Designing a minibinder against 4-hydroxybenzoyl-CoA thioesterase

The target was a bacterial 4-hydroxybenzoyl-CoA thioesterase.

Target sequence: MKKISAETIIEVPFYDLDPMNVVWHGNYIKYLEVSRCDLLSKIGYTYDDMKSDGFAYPVATMDLKFIKPSTFAQKLKIVTEILDVEPALNIKYEIFDAETNEKIFKAKSMQICVDIKTRESAYAAPERFIEKLREYEV

Starting binder sequence: GDDDDDEDDADQRLLLRIYRLFREAYRAEQALVIKAGDDIYIFLTLPDGTTRNFRYLKSAFDPLR

Backbone model:
Amino acid sequence: MKKISAETIIEVPFYDLDPMNVVWHGNYIKYLEVSRCDLLSKIGYTYDDMKSDGFAYPVATMDLKFIKPSTFAQKLKIVTEILDVEPALNIKYEIFDAETNEKIFKAKSMQICVDIKTRESAYAAPERFIEKLREYEV
Amino acid sequence: GDDDDDEDDADQRLLLRIYRLFREAYRAEQALVIKAGDDIYIFLTLPDGTTRNFRYLKSAFDPLR
Repeated sequence: MKKISAETIIEVPFYDLDPMNVVWHGNYIKYLEVSRCDLLSKIGYTYDDMKSDGFAYPVATMDLKFIKPSTFAQKLKIVTEILDVEPALNIKYEIFDAETNEKIFKAKSMQICVDIKTRESAYAAPERFIEKLREYEV
Repeated sequence: GDDDDDEDDADQRLLLRIYRLFREAYRAEQALVIKAGDDIYIFLTLPDGTTRNFRYLKSAFDPLR
């Protein structure tokens, strides 16, 4: 599979800070979701498309690594890359300061395809998802 | 890659083992395993709609390595 990635820019809102005036660790998961949704939208196979096809992709695992703090009004560049889609959707995330390109955070997530009606795990990606991934390379 | 990539791969395998272990042990309808630094958080949704949450040090799972 060729490289499937995108960049997403977010600006840290004031509400995301902890008492030490840095982004609270849990809010990075929210940023990852924004970037993942952005990548899926660019591929043309969103969570709404998954639901329409009868599938859900709950997150099974996340591994979060906090490298440097971030703060209010900082612009973050999130590079999101799909590593694998079968038997599970594996995604790598790297967050940089958008102005200095300094590395802030990295993570990996695994999502498992689940048939909504049977509630059983599927170890193959939906056919339309595979088709959209191929088209994204063009 | 670098040494961090190898450790990342080992950690990903460990997290999947933990996911499978807890999902099976509790017959969970959904599970989520999060590693944050040296902490492992596990969130389970049971068939009756209730939730179970766990927190361990990563080292507690050394026997699964």

All structures and binding outcomes described here were predicted by computer, and none was measured in the laboratory.

The first step made the change Arg23Trp in the binder's first helix, and the variant scored above the starting design. The arginine had only grazed target Ser121, and the tryptophan formed no lasting contact, so the contacts did not explain the gain. This variant became the running best.

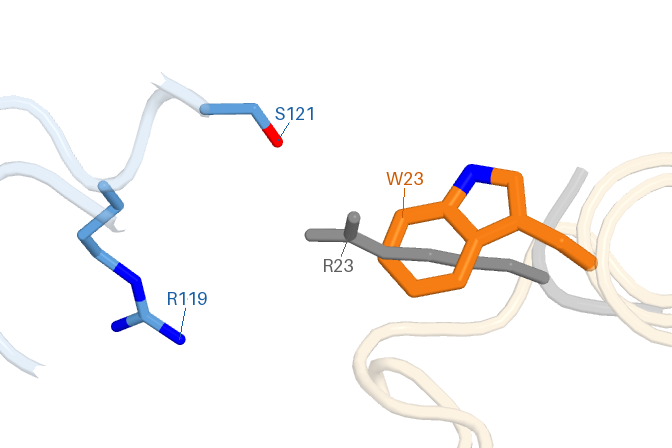
Arg23Trp beside target Arg119 and Ser121, with the old side chain in gray, the new one in orange and target residues in blue. Only one of the repeated predictions is pictured each time, with dashes for its possible hydrogen bonds; a bond that most other predictions lack is treated as absent in the text.

Step two combined Asp8Glu, Asp11Ala and Tyr19Lys in the first helix with Leu32Glu in the first strand. The variant was predicted to bind far worse and was dropped; it could not be placed reliably on the target. Binder Asp8 had formed salt bridges with target Lys65 and Lys106, while Asp11 lay near target Asp63. Binder Tyr19 had rested against target Ala60 and Ile112, and Leu32 against target Val59. Bringing charges onto that nonpolar patch was a plausible cause.

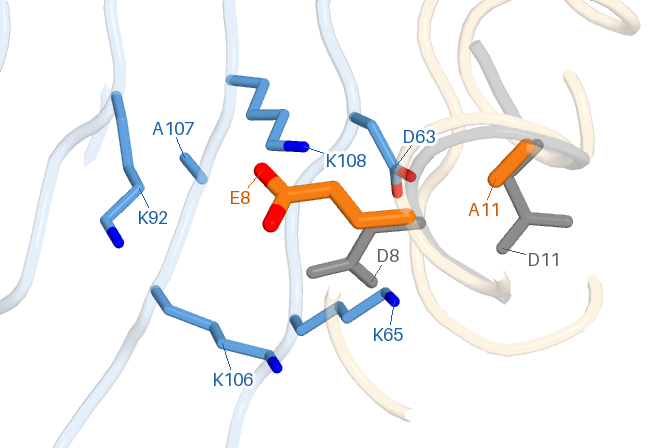
Asp8Glu and Asp11Ala, superimposed on the earlier pose, near target Asp63, Lys65, Lys106 and Lys108.

Next came Gln12His and Leu15Phe in the first helix, with Ala31Thr and Leu32Ile in the first strand. This set scored far below the running best and was discarded, having no dependable binding mode. Binder Gln12 and Ala31 had only brushed the target, whereas Leu15 had lain against target Thr61 and Asp63, and Leu32 against target Val59. Bulkier or differently branched side chains may have spoiled the fit.

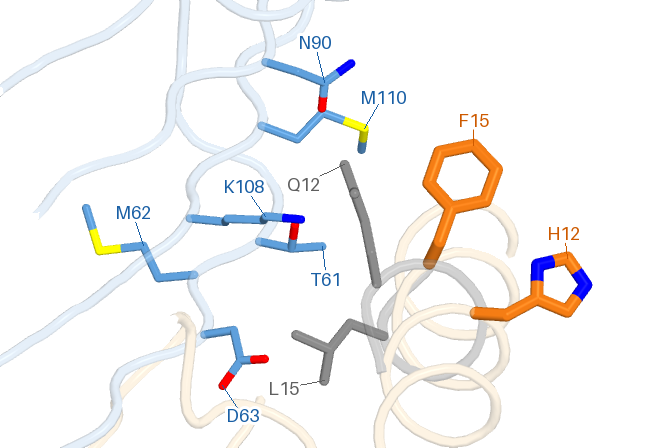
Leu15Phe and Gln12His, laid onto the earlier pose, with target Thr61, Asp63, Asn90 and Met110.

Step four paired Tyr19Ile with Glu29Lys. Predicted binding was far worse, and neither change was kept. Binder Glu29, in the first strand, had formed a salt bridge with target Arg119, which a lysine would tend to repel, and isoleucine lacked the reach of the tyrosine ring. Either could have explained why the variant had no clear position on the target.

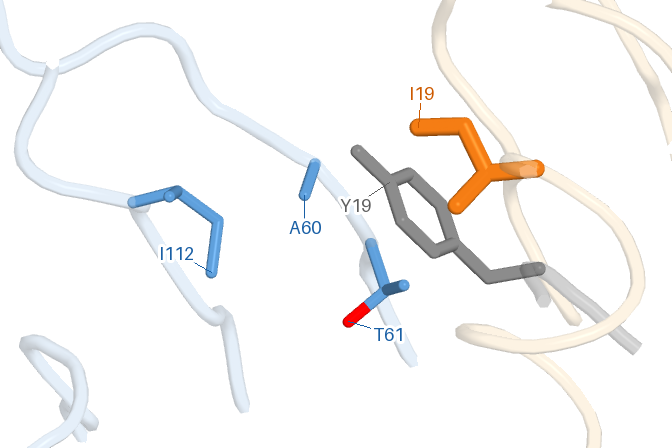
Tyr19Ile with target Ala60, Thr61 and Ile112.

The fifth step introduced Gly1Ser, Asp9Glu, Tyr19Phe and Tyr41Asp. It scored far below the running best, yielded no trustworthy complex and was set aside. Binder Gly1, at the chain's start, and Tyr41, in the second strand, had held no stable target contact, while Asp9 in the first helix had paired with target Lys108. Losing the Tyr19 hydroxyl may have mattered, or aspartate, a poor strand former, may have unsettled the fold at position 41.

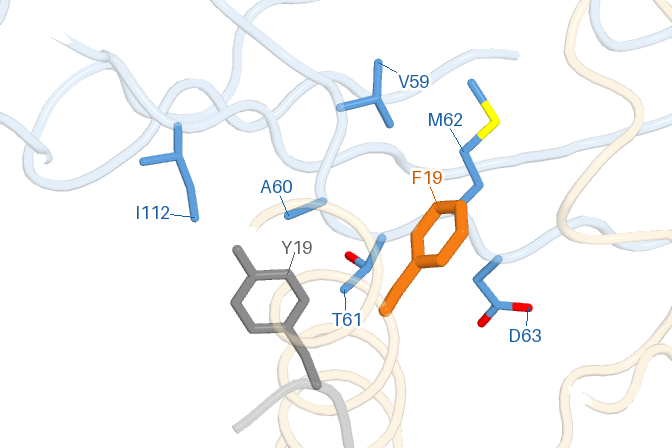
Tyr19Phe, overlaid on the earlier pose, near target Val59, Ala60, Thr61 and Ile112.

With Glu24Lys in the first helix and Pro63Ser in the second, the binder of step six was predicted to bind better, and both changes were carried forward. Neither position engaged the target steadily before or after. Any benefit was presumably indirect, perhaps through overall charge or the removal of a proline from a helix.

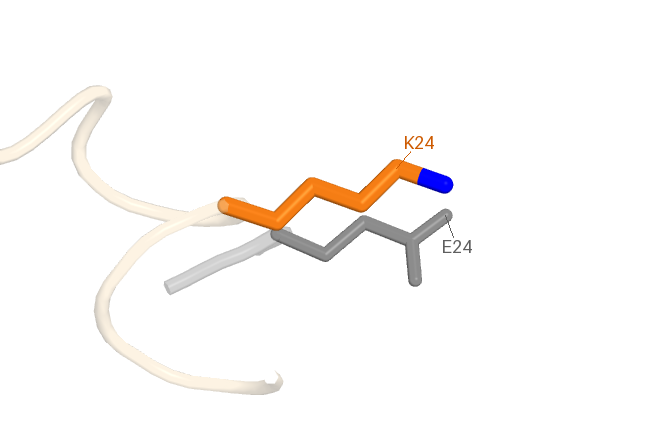
Glu24Lys, with no target residue near enough to draw.

Step seven tried Arg27Gly in a loop and Leu57Pro in the third strand. It scored about level with the running best, which stayed in place. Old and new residues alike lacked persistent target contacts, consistent with the neutral result.

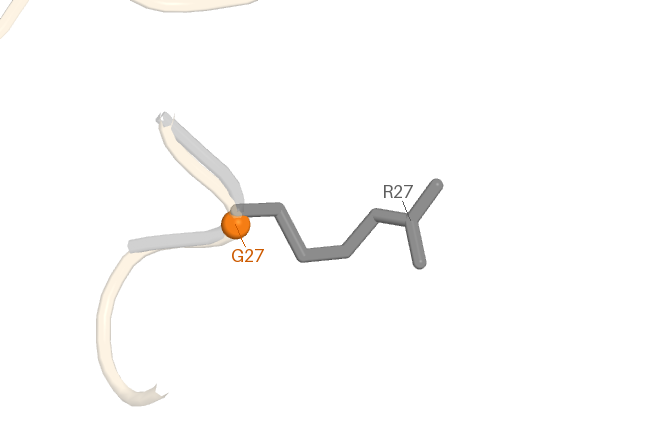
Arg27Gly, with no target residue within drawing range.

Gly37Lys, in the loop after the first strand, was the only change in step eight. It was predicted to bind far worse and was rejected. The glycine backbone had hydrogen-bonded to the backbone of target Leu64, but the lysine variant had no reliable placement. Glycine can adopt backbone angles that strain other residues, and the loop probably needed that freedom.

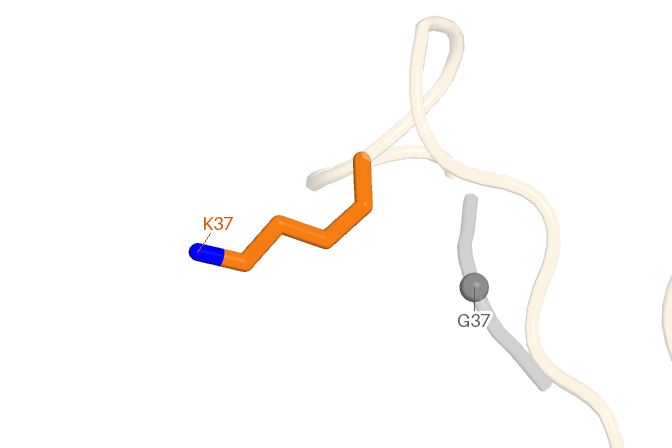
Gly37Lys, superimposed on the earlier pose, with no target residue close enough to show.

Step nine made Asp11Asn and Gln12Met in the first helix. The pair scored above the running best and was adopted. Binder Asp11 had sat near the like charge of target Asp63, whereas neutral Asn11 hydrogen-bonded to it. In the running best, binder Gln12 had hydrogen-bonded to target Asn90 and touched Met110; Met12 instead lay against target Lys108 and Ser109. Turning a repulsion into a hydrogen bond was a likely benefit, although the two changes were not tested separately.

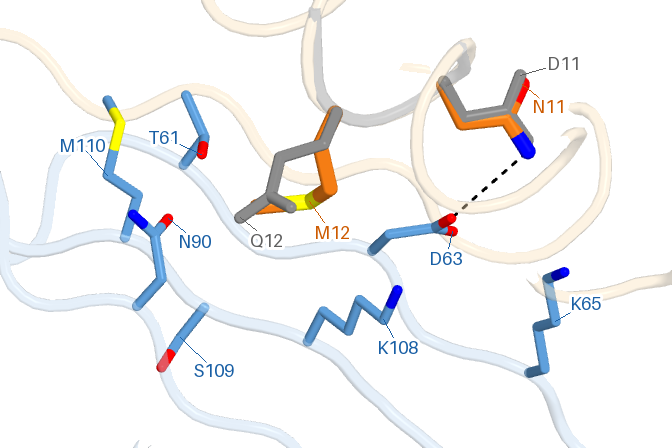
Gln12Met and Asp11Asn among target Asp63, Asn90, Lys108, Ser109 and Met110.

In step ten, Gly1Ser was joined by Asp39Glu in the second strand. Predicted binding was essentially unchanged, so the pair was not taken up. Both were mild substitutions at positions with no lasting target contact in either design.

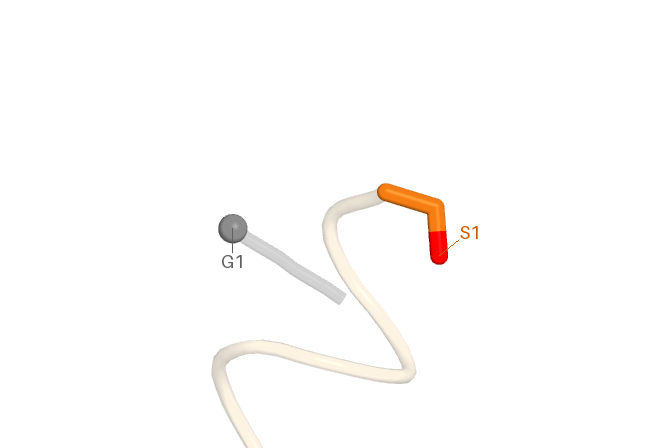
Gly1Ser, with the old binder laid onto the new pose and no target residue near enough to draw.

Step eleven tested Ala31Met in the first strand, which scored below the running best and was not kept. Like the alanine, the methionine only skimmed target Val59 and Ala60, although binder Tyr19 gained a contact with target Thr61. The longer side chain thus added no packing of its own, but the contacts gave no clear reason for the decline.

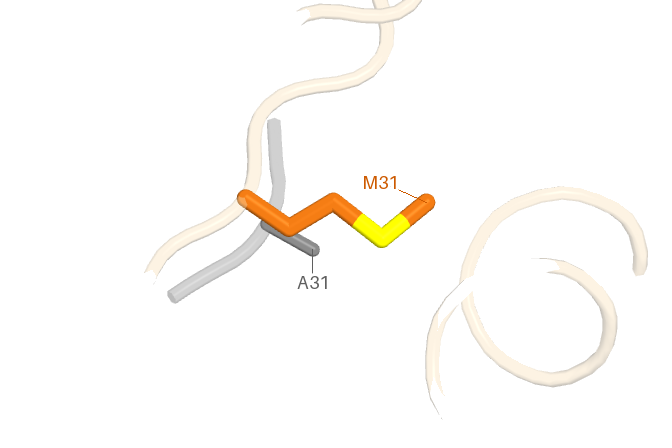
Ala31Met, with no target residue in drawing range.

The twelfth step brought together Gly1Ser, Asp9Glu, Leu57Pro and, in the second helix, Ser59Glu. This variant was predicted to bind better and became the running best. None of the new residues held a steady target contact. Indeed, the salt bridge from binder Asp9 to target Lys108 disappeared, as did that from binder Lys35 to target Asp63. The contacts left the gain unexplained, but suggested that those bridges were dispensable.

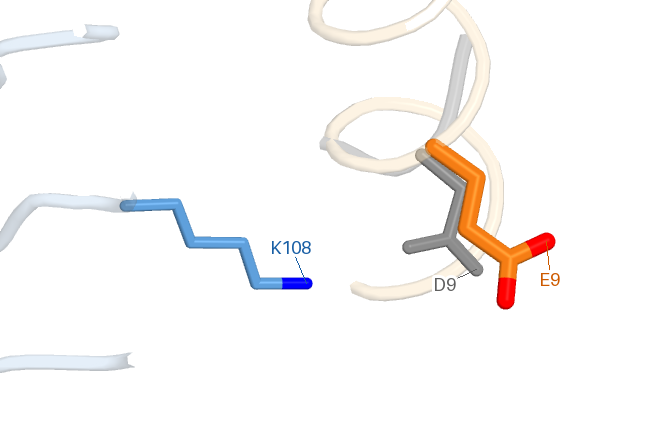
Asp9Glu with target Lys108.

Ala31Gly followed in step thirteen. It scored far below the running best and was discarded. Although the alanine had made only glancing contact with target Val59 and Ala60, the glycine variant found no convincing binding position. Glycine is flexible and favors strands poorly, so the methyl group may have helped hold the binder in shape. Taken with the methionine result, this suggested a site suited to a small side chain.

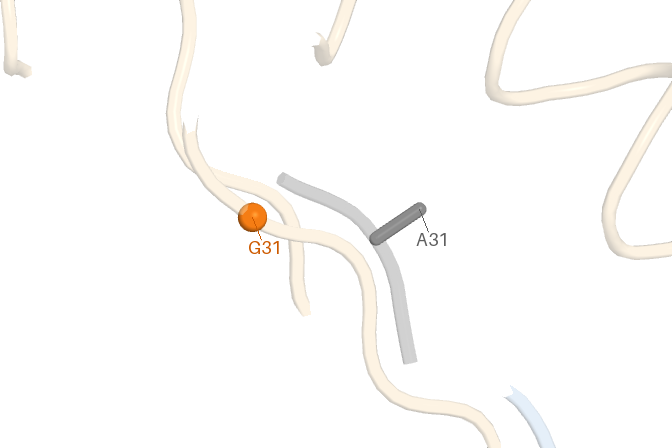
Ala31Gly, overlaid on the earlier pose, with no target residue near enough to show.

Step fourteen placed Glu29Trp and Ala36Trp in the first strand. The variant was predicted to bind worse, and the running best stood. Binder Trp29 leaned on target Arg119 in place of the salt bridge. Binder Trp36 kept the alanine's contact with target Phe66 and also reached His25 and Gly26, while binder Lys35 regained its bridge to target Asp63. The added contacts may not have repaid the lost charge pair or the cost of fitting two large rings.

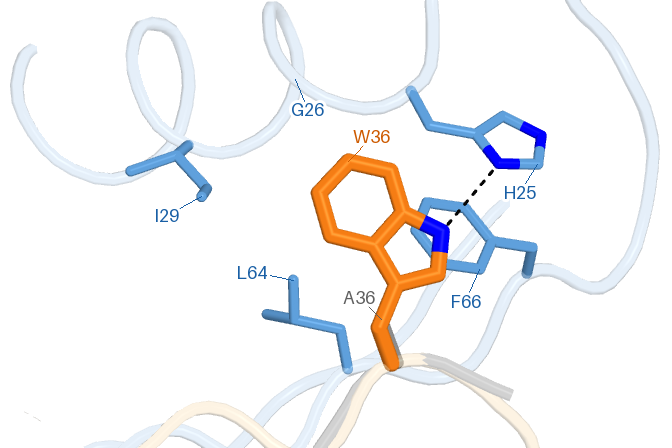
Ala36Trp with target His25, Gly26, Ile29, Leu64 and Phe66.

Met12Gln, Glu29Val, Ile34Val and Asp39Phe made up step fifteen, which scored far below the running best and was dropped. Binder Gln12 traded packing against target Lys108 and Ser109 for a hydrogen bond to Asn90, and binder Val29 lost the bridge to target Arg119. In the first strand, the smaller Val34 still met target Met62 and Leu64, while Phe39 in the second found no partner. New contacts from binder Leu32 to target Thr61 and binder Ala36 to target Leu64 did not compensate. The losses at positions 12 and 29 were plausible causes.

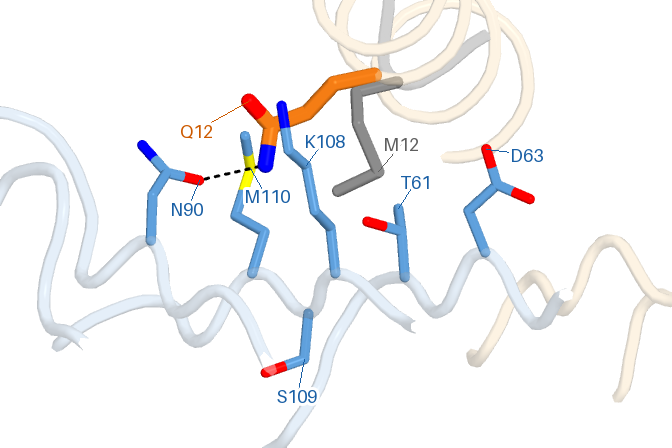
Met12Gln near target Asn90, Lys108, Ser109 and Met110.

Step sixteen combined Leu15Phe with Val33Tyr. Predicted binding was far worse, with no credible docked arrangement, and both were rejected. Binder Val33, in the first strand, had made backbone hydrogen bonds with target Ala60 and Met62, while Leu15 covered target Thr61 and Asp63. Two aromatic rings along this stretch may have crowded the paired strands apart.

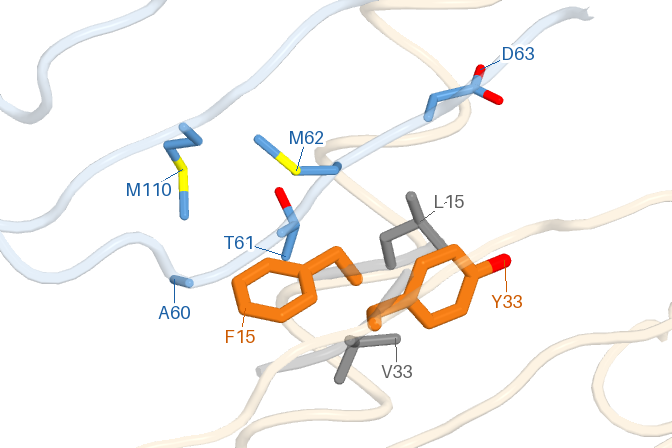
Leu15Phe and Val33Tyr, laid onto the earlier pose, with target Ala60, Thr61, Met62, Asp63 and Met110.

Step seventeen made Leu15Asn, Tyr19Ile, Ala31Val and Ile34Leu. The variant scored far below the running best and was not retained; its position on the target was uncertain. The changes made binder position 15 polar, enlarged position 31, removed the ring that met target Ala60 and Ile112, and reshaped the side chain against target Met62 and Leu64. Any of these could have contributed.

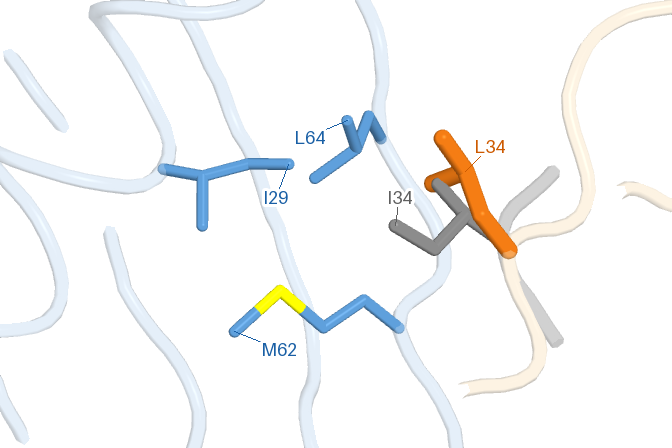
Ile34Leu with target Ile29, Met62 and Leu64.

Step eighteen changed one residue in the first helix, Asp8Lys. It was predicted to bind far worse and was left out. In the running best, binder Asp8 had formed salt bridges with target Lys65 and Lys108, despite lying near Asp63. The lysine rested against target Lys106 and Lys108 with no such bridges. Attraction to this lysine cluster apparently mattered more than repulsion from the nearby aspartate.

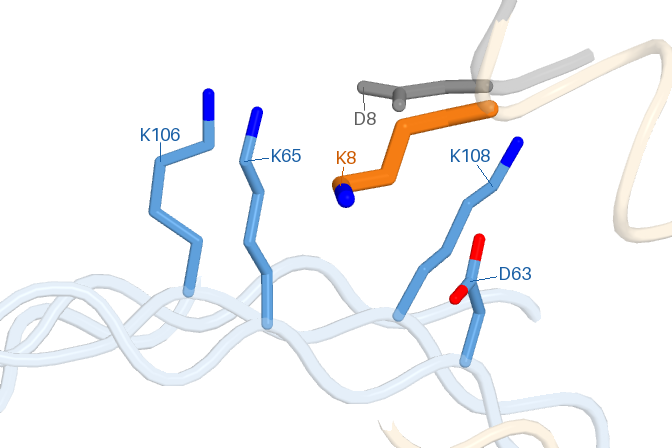
Asp8Lys among target Asp63, Lys65, Lys106 and Lys108.

The best design overall was that of step twelve, carrying Gly1Ser, Asp9Glu, Asp11Asn, Gln12Met, Arg23Trp, Glu24Lys, Leu57Pro, Ser59Glu and Pro63Ser. It was predicted to bind far better than the starting design, with a confidently modelled interface.

Final binder sequence: SDDDDDEDEANMRLLLRIYRLFWKAYRAEQALVIKAGDDIYIFLTLPDGTTRNFRYPKEAFDSLR

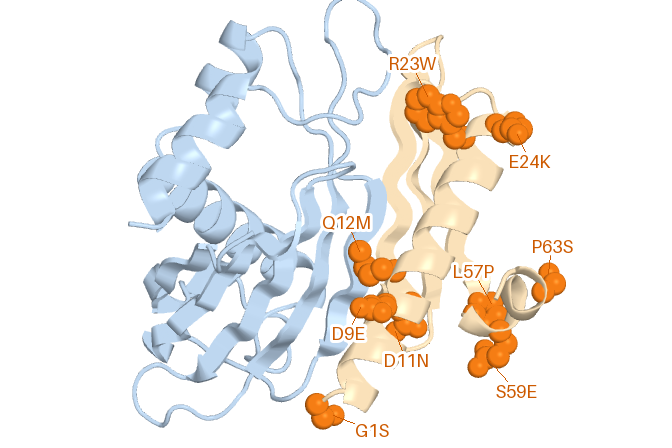
The whole final complex, with the target in pale blue, the binder in pale orange and side chains that differ from the start as orange spheres.

The predictions favored a binder that paired its first strand with the target's, through backbone hydrogen bonds from binder Val33 and Lys35 to target Ala60, Met62 and Leu64. Nonpolar binder Leu32, Ile34 and Ala36 covered the target from Val59 to Phe66. From the helix, Leu15 met target Thr61 and Asp63, Leu16 met target Met110, and Tyr19 met target Ala60 and Ile112. Every variant that altered binder Leu15, Tyr19, Leu32, Val33 or Ile34 scored far lower, though always with other changes present.

Around this core, the predictions favored acidic binder residues at position 8, facing the target's lysines, and, less certainly, at position 29, facing target Arg119. They also favored neutral Asn11 beside target Asp63, together with Met12. The clearest things to avoid in the binder were a positive charge at position 8, the loss of Gly37, and either enlarging or removing the small side chain of Ala31. Variants that added aromatic bulk at the interface all scored lower, whereas positions without steady target contacts offered more room for predicted improvement.